# Nanobody design against KpsF

The target is KpsF, a bacterial arabinose 5-phosphate isomerase. The sequence used here may cover just one of its domains.

Target sequence: MRLRDLMTRDLPSAAPDDTIGEAARKMVAGDVKALPVCAEGRLVGILTDWDVTRAVAASASPTTEPVARWMSEQPVAAPPDALLTDASELMAQYQIHHLPVVRDGMVEGMVHLDVDWNRLGEAGMPAPSFQSRI

Starting nanobody: DVQLVESGGGLVQPGGSLRLSCAASGDIFRIEVNGWYRQAPGKQRELVATITSDGSTNYADSVKGRFTISRDNAKNTVYLQMNSLRPEDTAVYYCNALVTNSDGVRLLYWGQGTLVTVSS

Folding the sequences together gives this model.
Amino acid sequence: MRLRDLMTRDLPSAAPDDTIGEAARKMVAGDVKALPVCAEGRLVGILTDWDVTRAVAASASPTTEPVARWMSEQPVAAPPDALLTDASELMAQYQIHHLPVVRDGMVEGMVHLDVDWNRLGEAGMPAPSFQSRI
Amino acid sequence: DVQLVESGGGLVQPGGSLRLSCAASGDIFRIEVNGWYRQAPGKQRELVATITSDGSTNYADSVKGRFTISRDNAKNTVYLQMNSLRPEDTAVYYCNALVTNSDGVRLLYWGQGTLVTVSS
């Protein structure tokens, strides 16, 4: 099974200059827990509901704080012809539940997996020195 | 996008050696991690070896001391030197690469595989 066969299409996205409040409203309206962050149509980051929660916990103003300050940069993504099994191993390695599906820099969809990463074992691909995101 | 092409597979007798290559082309700013995997008929795919951009390596226990992973950053190519080959090393060998592209996005790509047969 390839990611293009199961990915969510037509999902909302955020711009880096969107406020956290605007991003939160997009998440609610689109019934999603993560937004790809795009500049000129190209993926530049990912913002999760946890990122919004962290911003609120830090007393960031939802009406002025930009998405760019709270998003994960250099996001992990996969091409649409990637196998689901390979993508799930990658998501386990980085401990992420939301994976953008990208072709030629453009977001085509998103994959969400509610899988117990501890049971899948190691993906076999060591992570670069980088913090994990949920 | 990025394409990975494996080469160097073939038929070899037990105790012999082969060197696999995997060349990456396309939108590559940096290859963060390369891996070699193998899948024998009727078995699950298994990790063989990985190498990170800083040169750190990791090997499956079944190949330690016999196989060596290396990379040539100028050619965007990863190698697997396989020595002291055994019949149980017979498999299709796949490379992968976690690539940072020109937009700073990290994507995992897979090759199509190359067959290694070890038999007398």

Both chains are numbered sequentially, without an antibody numbering scheme. The site on the target spans helix residues D86, L90 and Y94, strand residues R42, L43, V102 and R103, and loops holding Q74 to P79, D104 and G105. The starting nanobody meets it mostly through CDR3, with further contacts from CDR1, CDR2 and the framework.

All structures and binding outcomes here are predictions, with no measurements behind them. Each step makes one or more swaps in the parent sequence, meaning the best nanobody so far.

## 1. S56I

S56, in CDR2, has no stable contact with the target. With isoleucine there, predicted binding is sharply reduced, and the serine stays. The variant cannot be placed reliably on the target, which the contacts do not explain.

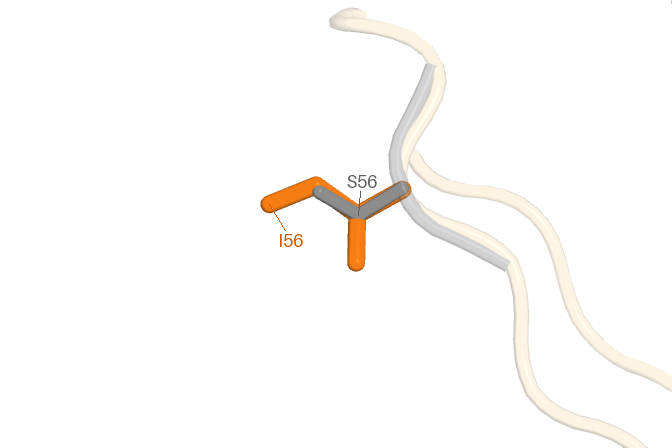
S56I overlaid on the parent's pose, with the old side chain gray and the new one orange; target residues, blue in close-ups, are too distant to appear. Only one of the repeated predictions is pictured each time, with dashes for its possible hydrogen bonds; the description keeps to bonds found in a majority of the models.

## 2. R30S

Serine replaces R30, a CDR1 residue with no lasting target contact. The predicted effect is positive, and R30S enters the parent sequence.

S30 does not engage the target either. Elsewhere, binder R106 gives up its hydrogen bond to the backbone of target Q74, packs against that residue instead, and gains a hydrogen bond to target Y94. The benefit may therefore be indirect, through how the loops settle.

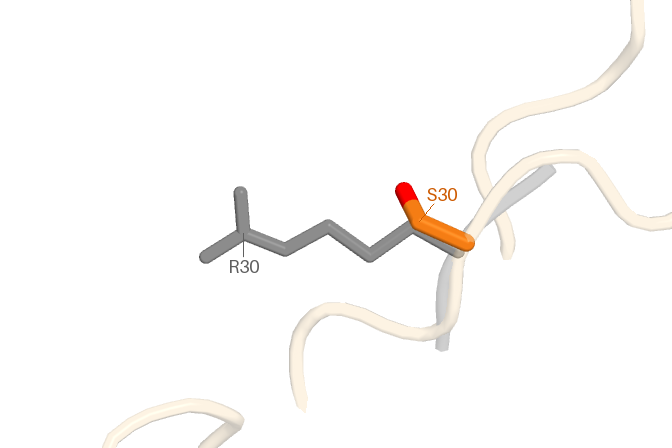
R30S, with no target residue near enough to draw.

## 3. D103L and Y109E

Both swaps lie in CDR3, where D103 rests against target R42 in a salt bridge and Y109 lies on target P79. Predicted binding is greatly reduced, and neither is kept.

No dependable bound arrangement emerges. Leucine cannot pair with arginine's charge, and glutamate lacks an aromatic face to cover proline, so either swap could be responsible.

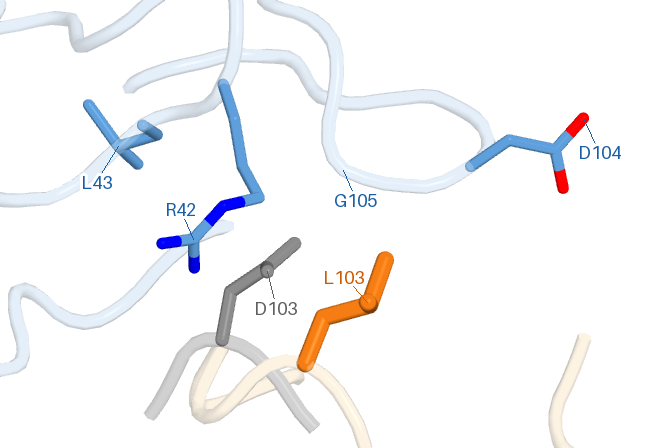
D103L with target R42, L43, D104 and G105.

## 4. D103S

Binder D103, the partner of target R42, now changes alone, to serine. The predicted effect is strongly negative, so the aspartate remains.

The complex is again uncertain. Since a small polar side chain is no substitute, the negative charge probably matters, which would also fit step 3.

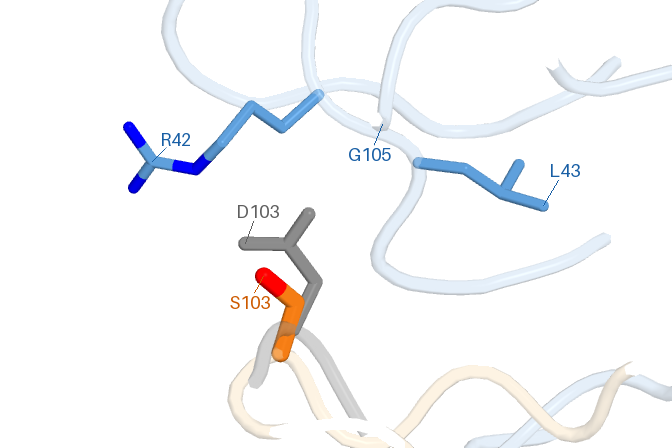
D103S with target R42, L43 and G105.

## 5. L108D

L108 in CDR3, which sits against target L90, becomes aspartate. Predicted binding is reduced by a wide margin, and the swap is dropped.

The variant has no convincing placement. A carboxylate beside leucine would probably shed water without gaining a polar partner.

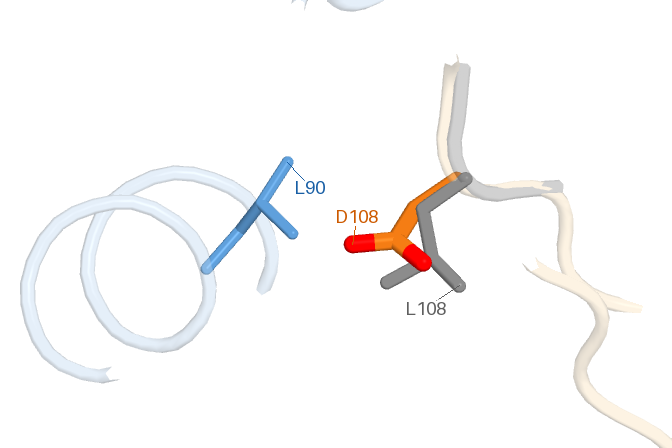
L108D overlaid on the parent's pose, beside target L90.

## 6. L108F

The same binder leucine, facing target L90, is exchanged for phenylalanine. The predicted effect is large and negative, and L108 stays.

No trustworthy contacts can be read from this model. Together with step 5, it suggests that the position needs shape as well as hydrophobicity, and that a rigid ring may not fit.

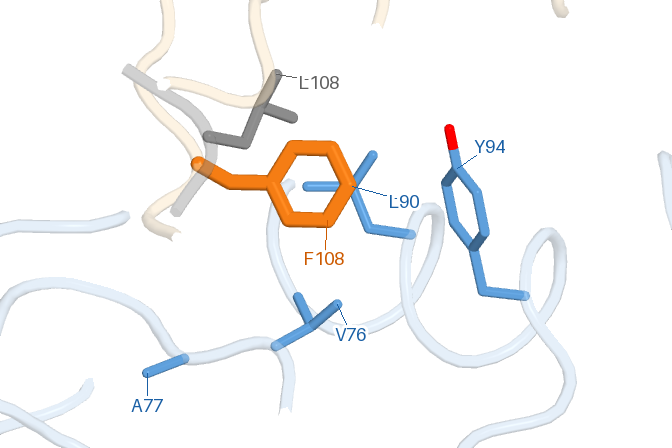
L108F with target V76, A77, L90 and Y94.

## 7. E32L

E32 in CDR1 only grazes target Y94. Swapping it for leucine leaves predicted binding much reduced, and the parent sequence stands.

The nanobody's position becomes uncertain, a bigger consequence than so faint a contact can explain.

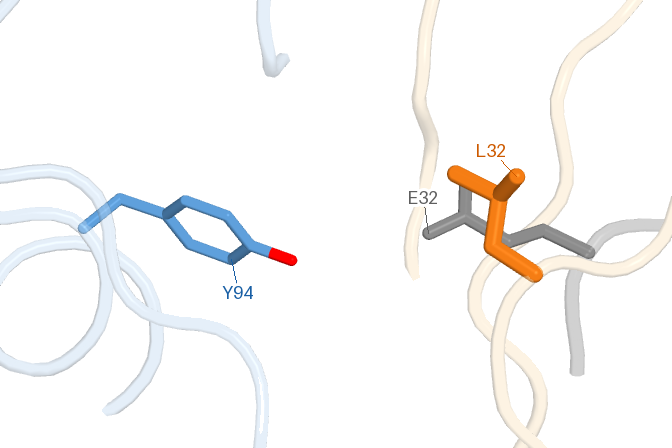
E32L with target Y94.

## 8. E32L and L107M

E32L, near target Y94, is now paired with methionine in place of CDR3's L107, which touches target A77 and A78. Predicted binding is improved, and both swaps join the parent sequence.

L32 makes no persistent contact. M107 keeps both alanines and also reaches target P79 and V102. Binder R106 recovers its hydrogen bond to the target Q74 backbone, losing the packing and the Y94 bond gained in step 2.

Only L107M separates this variant from step 7, so it makes the difference when L32 is present, perhaps because its longer, flexible chain covers more nonpolar surface. Whether E32L contributes is unknown.

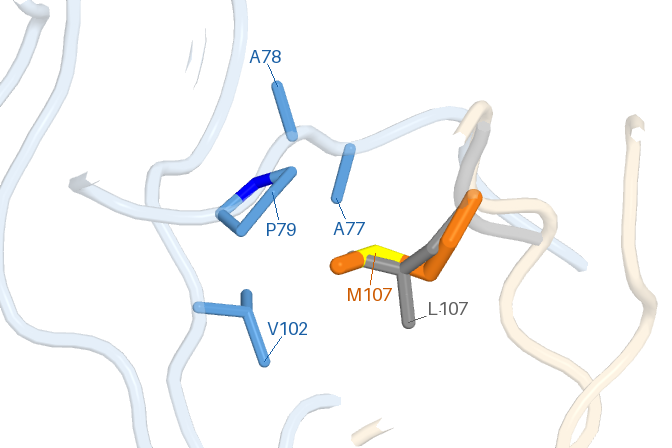
L107M with target A77, A78, P79 and V102.

## 9. T100R

Arginine replaces T100, a CDR3 residue without a regular target partner. The predicted effect is negative, and threonine is retained.

R100 does form a hydrogen bond to target Q74, but one bond may not repay the cost of restraining a long, charged side chain.

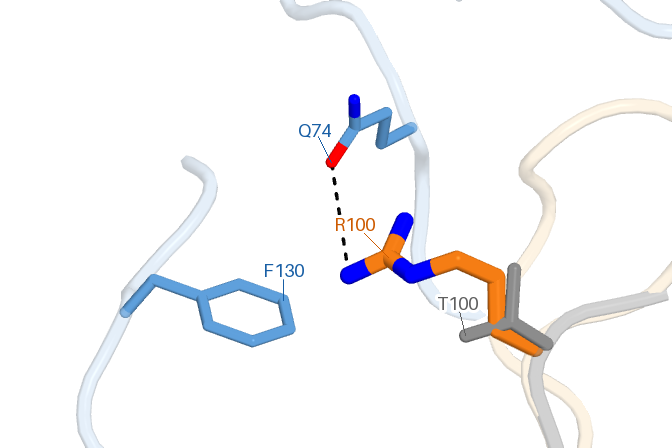
T100R with target Q74 and F130.

## 10. N58Y and L98Y

Tyrosines replace N58 in CDR2, which has no stable contact, and L98 in CDR3, which leans on target Y94. Predicted binding is reduced, so the pair is discarded.

Y58 finds no partner, while Y98 both packs against target Y94 and hydrogen-bonds to it, and the nanobody shifts on the target. Accommodating the new hydroxyl might disturb the fit, but N58Y could equally carry the cost.

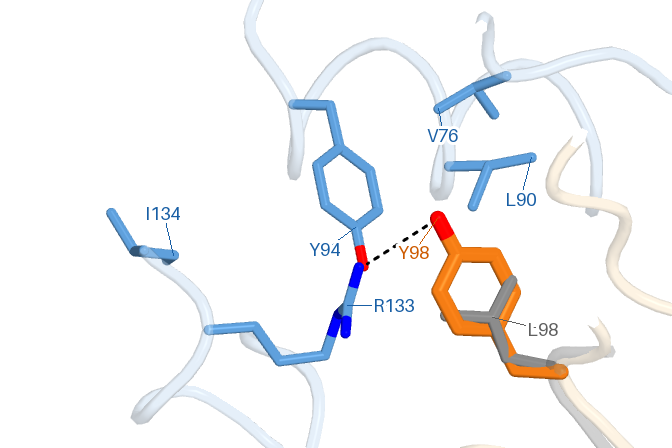
L98Y with target V76, L90, Y94, R133 and I134.

## 11. T50V

T50 in CDR2 touches target P126 in the starting design but has no consistent contact in the parent sequence. Valine here has a negative predicted effect and is not adopted.

V50 does not engage the target either. The two side chains are similar in shape, so threonine's hydroxyl may have a role within the nanobody.

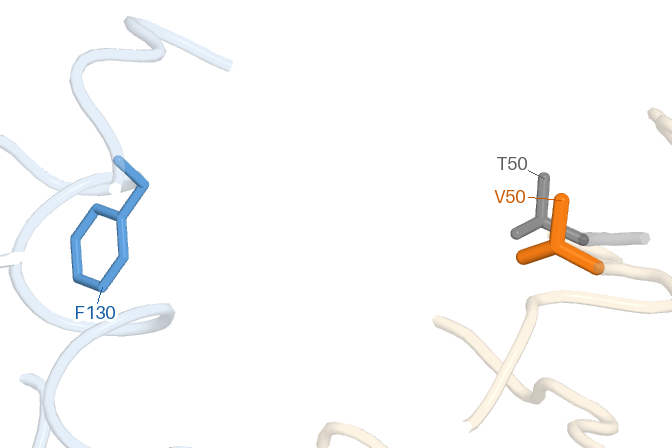
T50V with target F130.

## 12. G104Q

Binder G104, in CDR3, brushes target Q74 and is swapped for glutamine. Predicted binding is reduced, and glycine stays.

Q104 only skims target Q74 and P75, while binder Y37 gains a hydrogen bond to the backbone of target M125. Glycine may allow a loop turn that glutamine makes less comfortably.

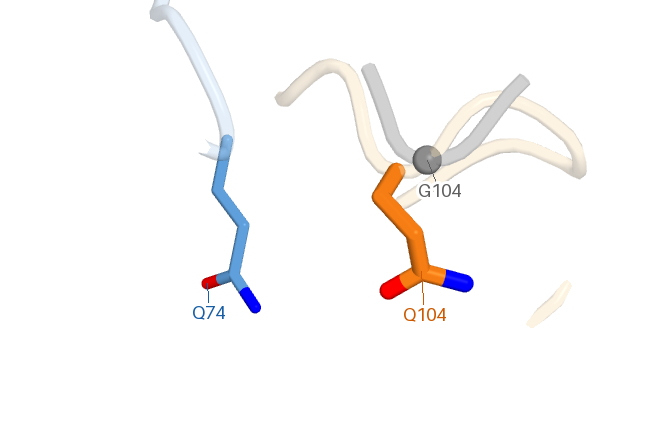
G104Q with target Q74.

## 13. N58V

N58 in CDR2, with no settled target contact, becomes valine. Predicted binding is essentially unchanged, and the parent sequence keeps asparagine.

V58 also lacks a partner, consistent with a neutral result.

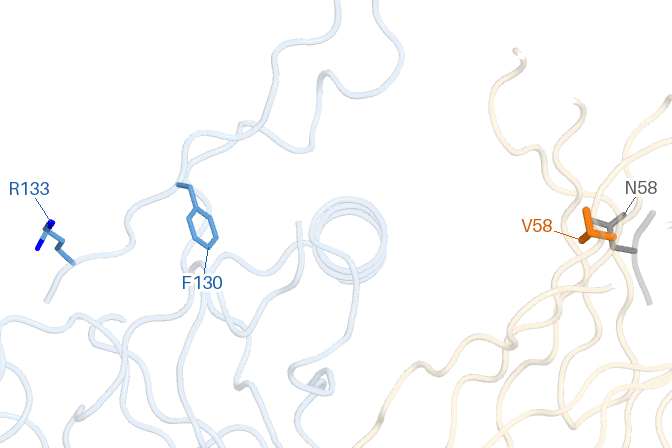
N58V with target F130 and R133.

## 14. T52S and R106G

Serine replaces T52 in CDR2, which has no stable contact, and glycine replaces R106 in CDR3. R106 pairs its backbone with those of target P75 and A77, hydrogen-bonds to the Q74 backbone, and lies against V76. The predicted effect is strongly negative, and both swaps are dropped.

The model yields no reliable complex. Glycine removes the side-chain packing and may loosen the paired backbone, although T52S cannot be ruled out.

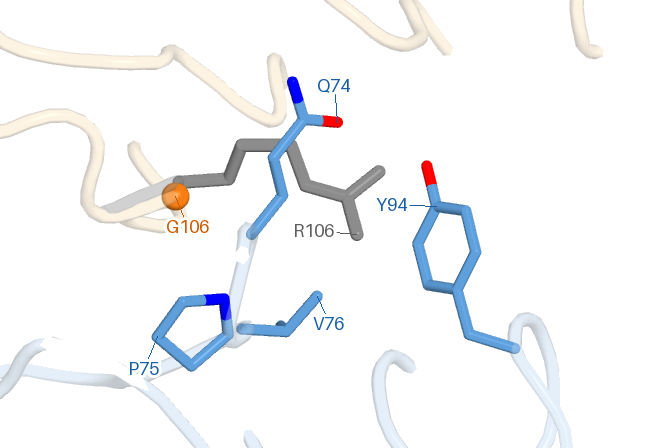
R106G with target Q74, P75, V76 and Y94.

## 15. R106D

Binder R106, running along target Q74 to A77, changes alone to aspartate. Predicted binding is severely reduced, so arginine remains.

The bound position is again unresolved. Aspartate is short and poorly suited to nearby backbone carbonyls. Like glycine, it lacks arginine's reach and side-chain hydrogen-bond donors, a plausible common cause.

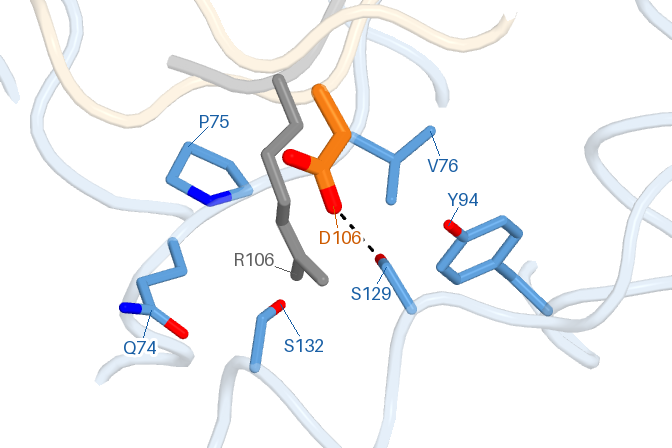
R106D with target Q74, P75, V76, Y94, S129 and S132.

## 16. S30R and N101G

This step restores arginine at CDR1 position 30 and puts glycine at CDR3 position 101. Neither outgoing residue holds a target contact. The predicted effect is heavily negative, and the parent sequence is kept.

No credible placement results. Undoing step 2 probably costs something, and glycine may make CDR3 too mobile, but their shares cannot be separated.

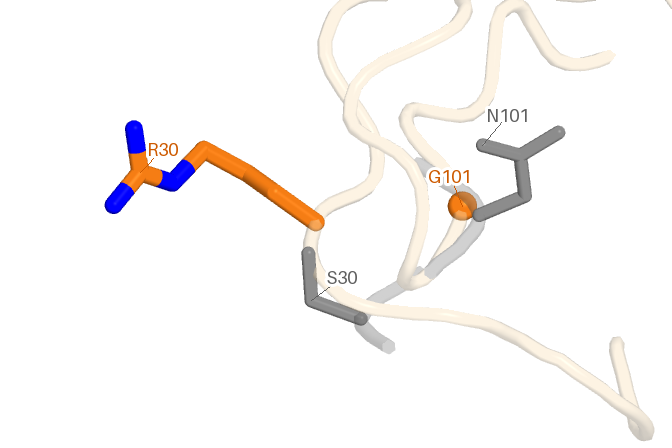
S30R and N101G, with no target residue near enough to draw.

## 17. N58I

Binder N58, still without a target partner, is swapped for isoleucine. Predicted binding is reduced, and asparagine stays.

I58 makes no lasting contact, so the interface does not explain why it differs from valine.

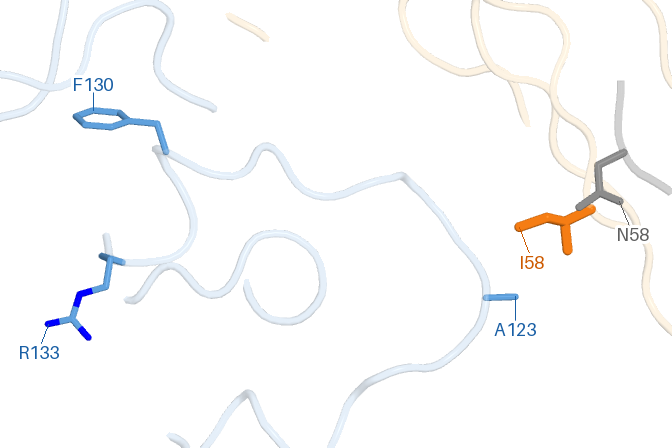
N58I with target A123, F130 and R133.

## 18. L98F

Phenylalanine replaces L98, the CDR3 residue resting on target Y94. Predicted binding is greatly improved, and the swap is carried forward.

F98 keeps target Y94 and adds V76, while binder M107 loses touch with target V102. The ring probably fills nonpolar space between the target's loop and helix. Tyrosine in step 10 does not pack against V76, possibly because of its hydroxyl, though N58Y clouds that comparison.

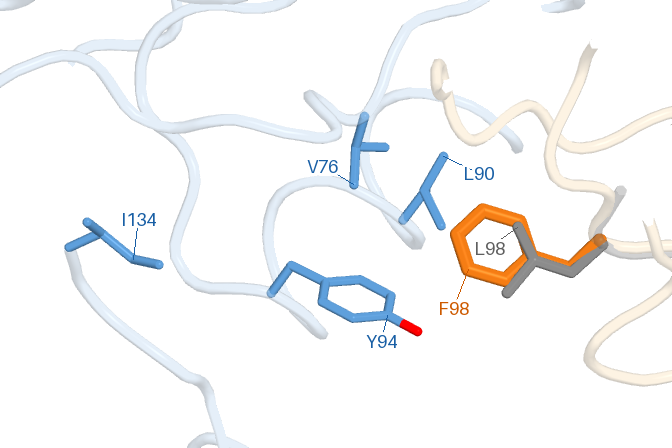
L98F with target V76, L90, Y94 and I134.

## The resulting design

The best design overall comes from step 18 and carries R30S, E32L, L98F and L107M. Its predicted binding is greatly improved over the start, and its interface is modelled with confidence.

Final nanobody: DVQLVESGGGLVQPGGSLRLSCAASGDIFSILVNGWYRQAPGKQRELVATITSDGSTNYADSVKGRFTISRDNAKNTVYLQMNSLRPEDTAVYYCNAFVTNSDGVRMLYWGQGTLVTVSS

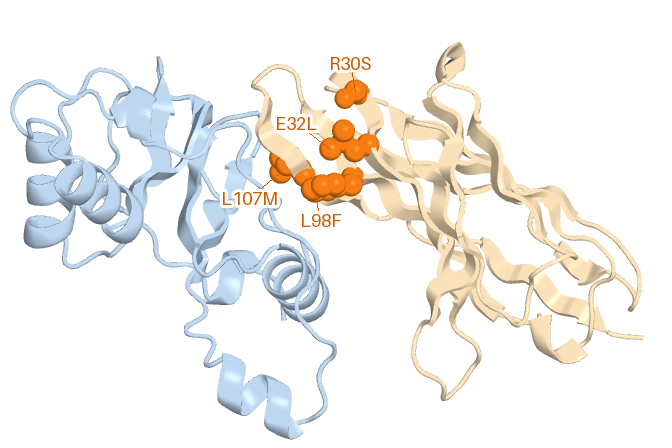
The whole final complex, with the target pale blue, the binder pale orange and side chains that differ from the start as orange spheres.

## What this target wants from a binder

The predictions favor a CDR3 that pairs its backbone with target P75 and A77 and covers the surrounding nonpolar surface. Preferred binder side chains are phenylalanine at 98 for target V76 and Y94, aspartate at 103 for target R42, arginine at 106 along the target loop, and methionine at 107 over target A77 to P79. Leucine is favored at 108, although its contact with target L90 is absent from the final model.

Binder V105 covers target L43 and P75, and binder Y109 covers target P79. From the framework, R45 and W110 engage target D86, and D1 hydrogen-bonds with target D104 despite their like charges. None of these is tested alone.

The predictions argue against removing the charge at binder 103, shortening 106, putting aspartate or phenylalanine at 108, or trading glycine at 104 for glutamine. They favor keeping binder S30, T50, S56 and T100 even without stable target contacts, and an added hydrogen bond is no guarantee of better predicted binding.